The target is small ribosomal subunit protein bS16 from the FCB group: MAVVIRLRRSGAKKRPFYRIVVAHAAYQPRGQYIESLGYYSPIEPVQLEVDVDRAVSWLNRGAQPSETVRSLLAKTGTLAKWRGEDQTETATEETAVEETAVEETATE

The starting nanobody, numbered sequentially along its chain, is: QLQLVESGGGLVQAGGSLRLSCTASGSLLWMGWFRQGPGKEREFVAVIDLLDGSTYYVDSVKGRFTISRDNAKNTLYLQMNSLKSEDTAVYYCAALLISSALERYWGKGTRVTVSS

Computed backbone of the complex, before any changes:
């Protein structure tokens, strides 16, 4: 019944790697899922890929992202697009650029 | 904001052992250890995935270092055995919060010096 968007542990033994998946809430975290929306690798180099249009489609259908997934979707501009705040294409690009620039300026 | 407090660094002879500790608060996705030797980039050492308990190590420390966590004490450990001069570095505790999964938090570091 309830549909969630959550991380599913996957990938090589040397580093944590997650798929971002849509699943029924009753499914086990490492078990069956409906579809994959992307992936997330939290160890350097940090990698995040999300199919934004597919994610927005599931959010419109009431899928509930986990707290971690919500953070990831915010960083890709997915939540802004879902809520209609993305009325211009530049907002999404600026978010990606700001994320990179902030990381560089934090380095001494 | 996540606060990371490391301890356990020091001077040790080659072949010796040290145990590093890191105390953190919050709901965490993973915790781990990185190190930076003189004139080198910070490198990954070990990480524990707090969702499923899996551990991962850089090849150069496998069999010598063990990462573990005491969830009740919110404390991360790195047991370092059979230390070599190449292990000399500042060791940093690192973590990700569940709510801020792209923002890595770092401790101040603890110095480990391995003398021959």
């Amino acid at each position: 019944m309830a549909v969630v968007i959550r991380l599913r542990r996957s990938g090589a033994k040397k580093r944590p790697f997650y798929r971002i998946v849509v699943a029924h809430a009753a499914y086990q975290p490492r078990g069956q899922y409906i579809e994959s929306l992307g992936y997330y690798s939290p160890i350097e180099p940090v990698q995040l890929e999300v199919d934004v249009d597919r994610a927005v489609s599931w959010l419109n259908r009431g899928a509930q992202p986990s707290e971690t997934v919500r953070s990831l979707l915010a960083k890709t501009g997915t939540l802004a697009k879902w809520r209609g705040e993305d009325q211009t294409e530049t907002a999404t690009e600026e978010t990606a650029v700001e994320e990179t620039a902030v990381e560089e300026t934090a380095t001494e | 904001q996540l606060q990371l407090v490391e301890s356990g660094g020091g001077l040790v002879q080659a072949g010796g052992s040290l145990r590093l500790s890191c105390t953190a608060s919050g709901s965490l996705l993973w915790m781990g250890w990185f190190r930076q030797g003189p004139g080198k980039e910070r490198e990954f050492v070990a990480v524990i995935d707090l969702l499923d308990g899996s551990t991962y190590y850089v090849d150069s420390v496998k069999g010598r270092f063990t990462i573990s966590r005491d969830n009740a004490k919110n404390t991360l450990y790195l047991q370092m055995n059979s230390l070599k001069s190449e292990d000399t570095a500042v060791y940093y505790c690192a973590a990700l919060l569940i709510s801020s999964a792209l923002e890595r938090y770092w401790g101040k570091g603890t110095r480990v010096t391995v003398s021959s």

All structures and binding outcomes here are model predictions, and experiments might show something different.

What happens if the binder's Asp52 goes to Tyr and Ser100 to Lys? The design ranks higher and becomes the incumbent. Asp52 only grazes the target's Arg9, whereas tyrosine lies against Arg9, Tyr18 and Arg30 and hydrogen-bonds to the Leu7 backbone. Position 100 just brushes the target's Ser71 either way. The ring plausibly fills open space, but this step cannot separate the two edits.

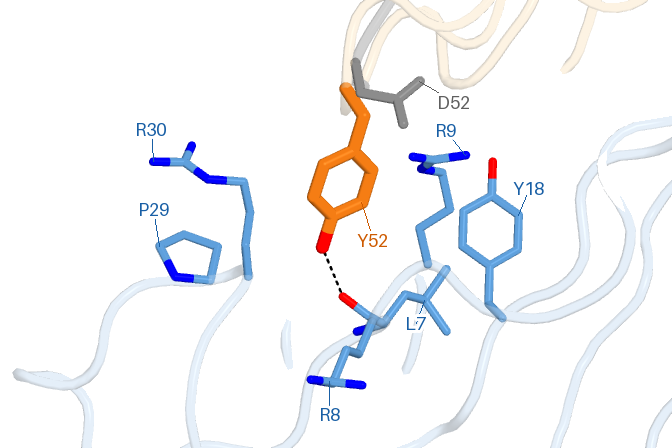
Asp52 to Tyr, with the old side chain gray, the new one orange, and target residues including Leu7, Arg9, Tyr18 and Arg30 blue. Throughout, dashed lines are the polar contacts of just the one model drawn; the text goes by what most predictions agree on, which may be fewer bonds.

How does Tyr56 to Met fare together with Ser99 to Gly? Computed binding goes down sharply. In the incumbent, Tyr56 hydrogen-bonds to the target's Arg9 and covers its loop from Lys13 to Pro16, while Ser99 rests on target Glu67. The variant cannot be placed reliably, leaving each edit's share unknown.

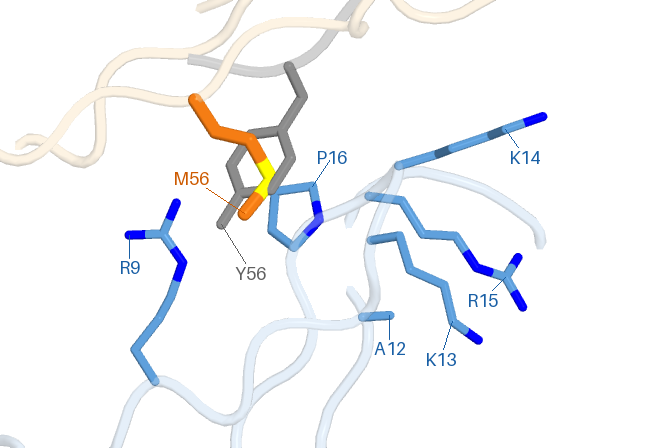
Tyr56 to Met beside target Arg9 and Ala12 through Pro16.

What about Tyr56 to Ser alone? This is a poorer predicted binder, with no dependable binding geometry. Serine retains a hydroxyl but probably lacks the reach and surface to cover the target loop.

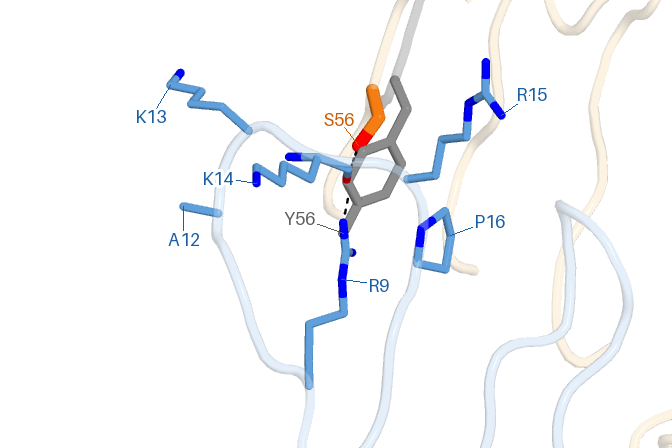
Tyr56 to Ser near target Arg9, Lys14 and Pro16.

Where do Tyr56 to His and Ile98 to Arg leave the design? It ranks lower. Histidine keeps the hydrogen bond to the target's Arg9 but meets only Lys14 of the loop. Arg98 gives up packing against target Glu67 and a backbone-to-backbone bond with Thr68, and the binder's Arg104 loses its salt bridge to target Glu44. Either edit could be responsible.

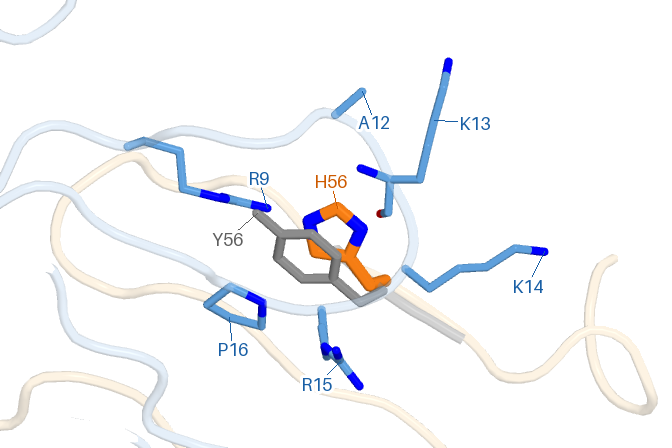
Tyr56 to His with target Arg9 and Lys13 through Pro16.

What does Ile98 to Asn do? It is computed to be strongly unfavorable. Isoleucine leans on Glu67 of a target helix while its backbone bonds to Thr68. With asparagine no trustworthy pose emerges, suggesting that a nonpolar side chain helps seat this binder loop.

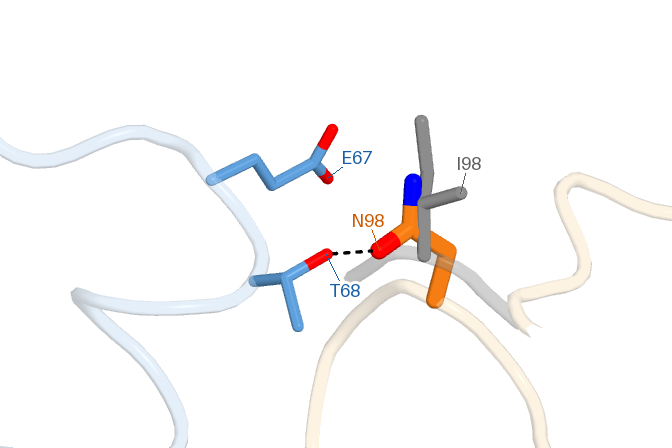
Ile98 to Asn beside target Glu67 and Thr68.

And Ala101 to Pro, in the same loop? Computed binding goes up, and proline joins the incumbent. Like alanine, it touches the target's Tyr40 and Leu72 and bonds to Tyr40 through its backbone, but it also nestles against Thr68 and Ser71. Proline has no backbone NH, and the bond to target Ser71 passes to the binder's Ser99. The ring's added surface and rigidity may explain the gain.

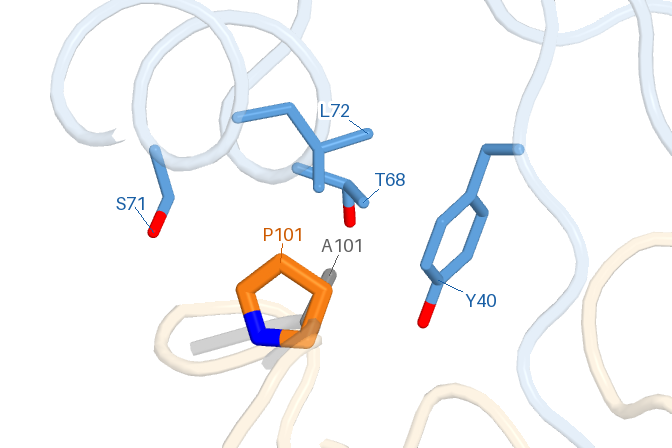
Ala101 to Pro among target Tyr40, Thr68, Ser71 and Leu72.

How does Ser99 to Gly do by itself? The variant ranks lower. The backbone bond to the target's Ser71 survives, but packing against Glu67 disappears with the side chain, and the binder's Leu51 leaves target Leu7. Glycine may also loosen the loop.

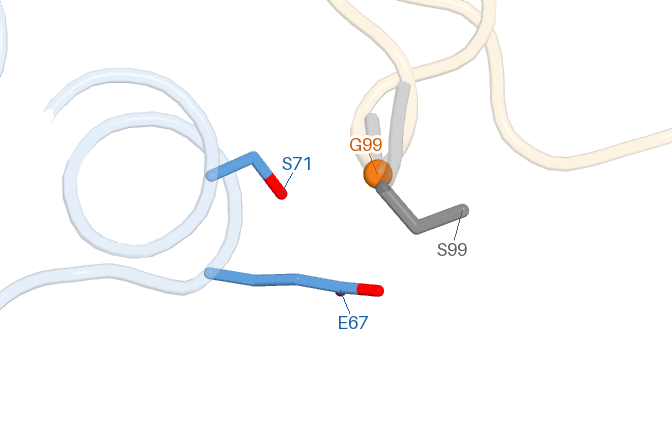
Ser99 to Gly near target Glu67 and Ser71.

What follows from Leu29 to Ser with Tyr52 to Ile? The result is a much poorer predicted binder, whose placement is uncertain. The incumbent's Leu29 rests on target Tyr40, and its Tyr52 spans target Arg9, Tyr18, Pro29 and Arg30 while bonding to the Leu7 backbone. Serine offers less nonpolar surface and isoleucine has no hydroxyl, so both edits are suspects.

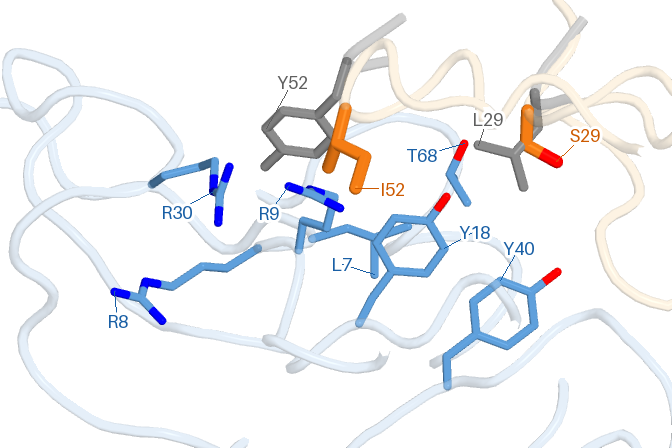
Leu29 to Ser and Tyr52 to Ile, overlaid on the earlier pose, with target Leu7, Arg9, Tyr18 and Tyr40.

What is the effect of Leu51 to Met? Computed binding is essentially unchanged, and the incumbent keeps leucine. Both side chains touch the target's Leu7, a nonpolar contact that seems to accept either shape.

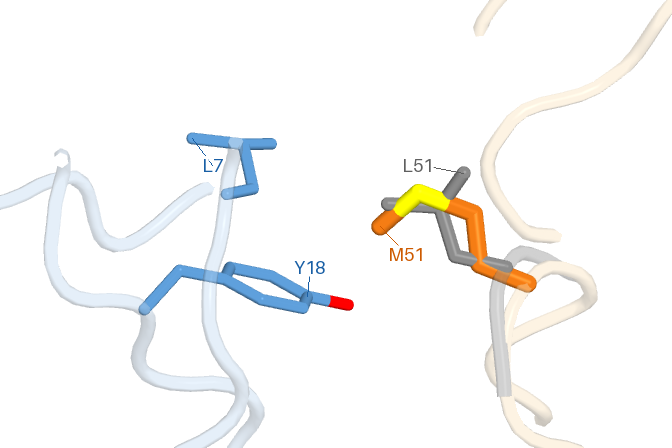
Leu51 to Met beside target Leu7 and Tyr18.

How does Asp49 to Leu compare? It is computed to be unfavorable. Aspartate hydrogen-bonds to the target's Tyr18, which leucine's side chain cannot do, and leucine settles against Pro16 instead. The binder's Val47 loses target Pro16, and its Leu51 and Tyr52 lose their links to target Leu7. Contacts gained elsewhere apparently fail to compensate.

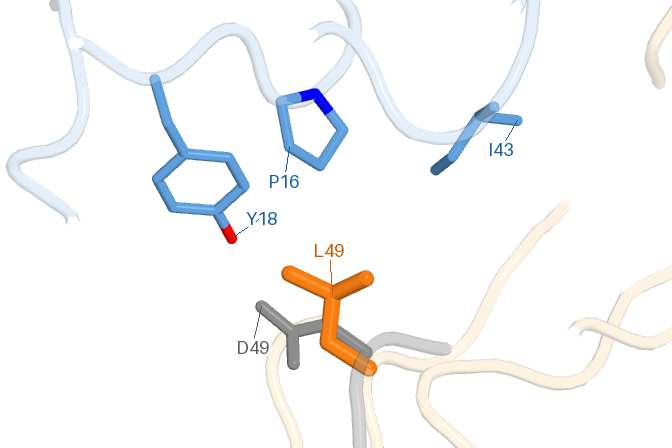
Asp49 to Leu, with the old binder overlaid on the new pose, near target Pro16, Tyr18 and Ile43.

What if Lys100 goes back to Ser? Computed binding goes down, so lysine stays. Either residue only skims the target's Ser71, and the binder's Leu102 even gains contact with target Tyr40. The contacts do not explain this result.

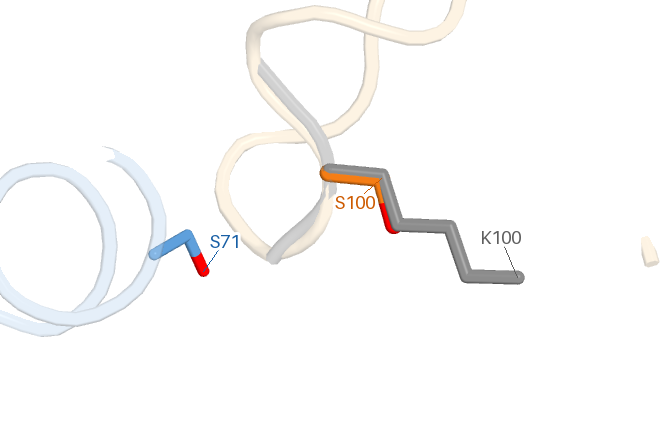
Lys100 to Ser beside target Ser71.

Where does Tyr56 to Glu with Leu102 to Tyr land? It ranks far lower. The incumbent's Tyr56 covers the target's Lys13 to Pro16 loop, and its Leu102 sits against target Leu72 and Lys75. Glutamate might seem to suit that positively charged loop, but the pair yields no reliable pose, and the loss cannot be assigned to either edit.

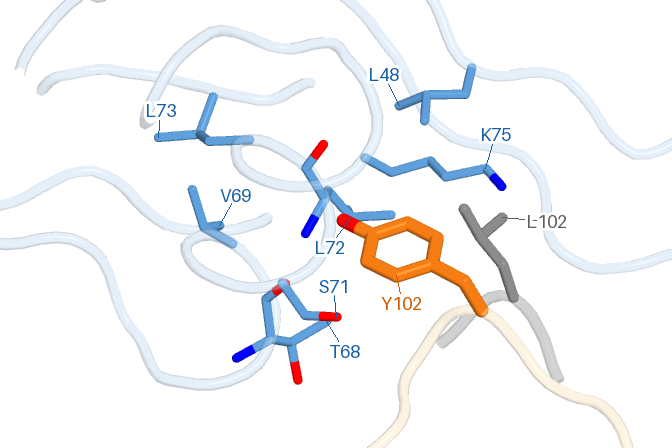
Leu102 to Tyr, overlaid on the earlier pose, near target Leu48, Leu72 and Lys75.

What comes of Tyr52 to Trp plus Ser99 to Thr? Together they make a poorer predicted binder. Tryptophan touches the target's Arg8 and Arg9 but forfeits Tyr18, Pro29, Arg30 and the bond to Leu7. Threonine preserves serine's contacts, which points toward position 52 without isolating it.

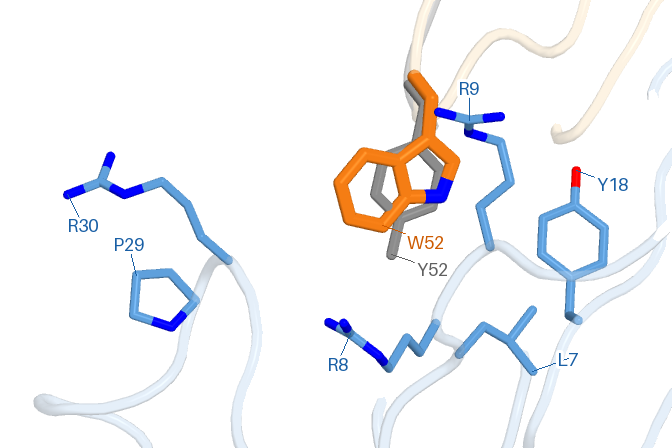
Tyr52 to Trp among target Leu7, Arg8, Arg9, Tyr18, Pro29 and Arg30.

And Leu102 to Tyr on its own? Computed binding goes down steeply. Tyrosine still reaches the target's Lys75 but trades Leu72 for Ser71, probably because its larger, polar-tipped ring fits poorly against this helix. This edit alone therefore suffices for a large predicted loss.

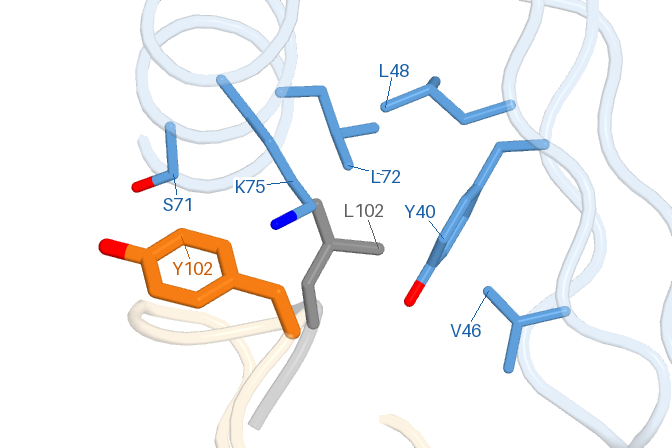
Leu102 to Tyr with target Tyr40, Ser71, Leu72 and Lys75.

How does Ile98 to Leu turn out? It is computed to be favorable and is carried forward. Leucine keeps the backbone bond to the target's Thr68 but drops the packing against Glu67, so the contacts offer no clear reason. Moving the branch away from the backbone may ease the loop's shape while keeping it nonpolar.

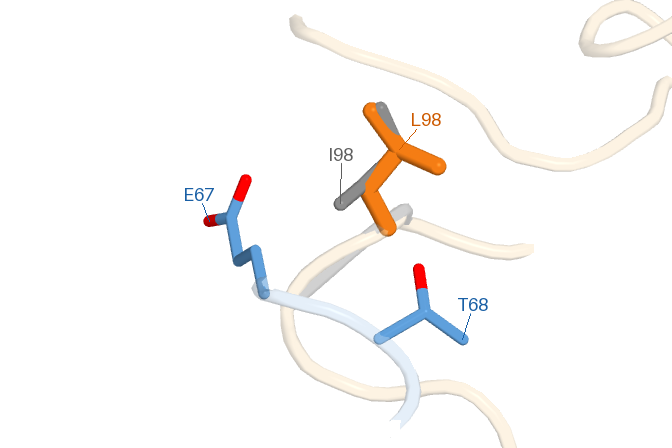
Ile98 to Leu beside target Glu67 and Thr68.

What does Leu96 to Ala bring? It gives a better predicted binder, the new incumbent. Leucine only grazes the target's Tyr40 and Pro42, and alanine makes no lasting contact. However, the binder's Val47 now reaches target Ile43, so removing bulk may let neighboring surfaces settle closer.

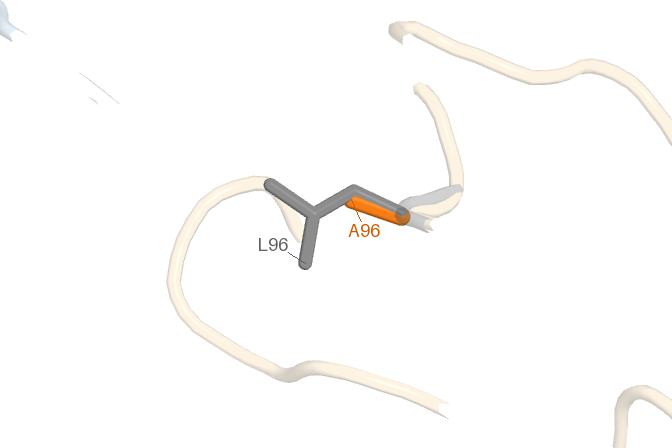
Leu96 to Ala, with the old binder overlaid on the new pose and no target residue near enough to draw.

What happens with Trp30 to Met? The design ranks lower, and tryptophan stays. Its broad ring covers the target's Pro42 and Ile43, whereas methionine touches Tyr18 and Pro42. The binder's Val47 also loses target Ile43, suggesting that covering this nonpolar loop residue matters.

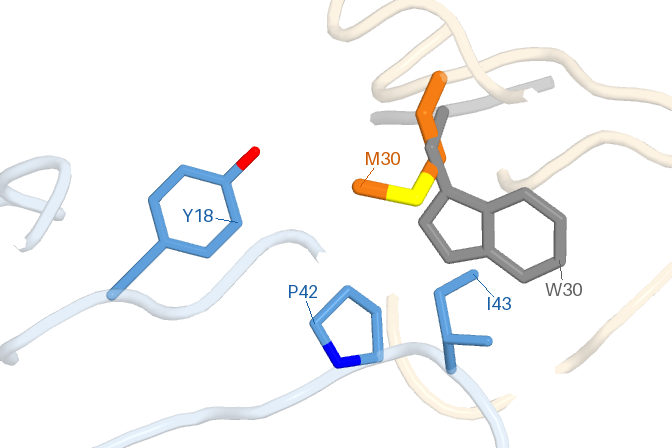
Trp30 to Met near target Tyr18, Pro42 and Ile43.

The best design overall ranks far higher than the start and has a confidently predicted interface. It carries Asp52 to Tyr, Leu96 to Ala, Ile98 to Leu, Ser100 to Lys and Ala101 to Pro.

Its sequence is: QLQLVESGGGLVQAGGSLRLSCTASGSLLWMGWFRQGPGKEREFVAVIDLLYGSTYYVDSVKGRFTISRDNAKNTLYLQMNSLKSEDTAVYYCAAALLSKPLERYWGKGTRVTVSS

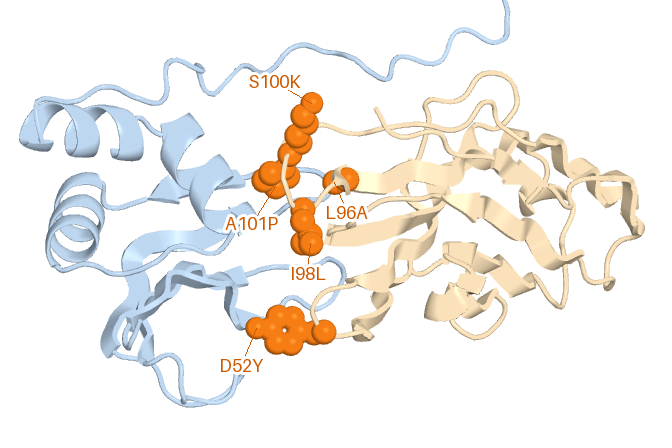
The final complex, with the target pale blue, the binder pale orange and side chains that differ from the start as orange spheres.

Against the target's strands and loops, the predictions favor aromatic binder residues: Trp30 over Pro42 and Ile43, Tyr56 along Lys14 to Pro16, and probably Tyr52 by Arg9 and Tyr18, although that position is never edited alone. They also prefer a hydrogen-bonding Asp49 facing target Tyr18, and accept leucine or methionine at 51.

Along the target helix from Glu67 to Lys75, they favor a binder loop with a small Ala96, nonpolar Leu98 and Leu102, a compact Ser99, a rigid Pro101 and, for unclear reasons, Lys100. They count against shrinking the rings at 30 and 56, making 49 nonpolar, or placing a polar residue at 98, glycine at 99 or a bulky tyrosine at 102.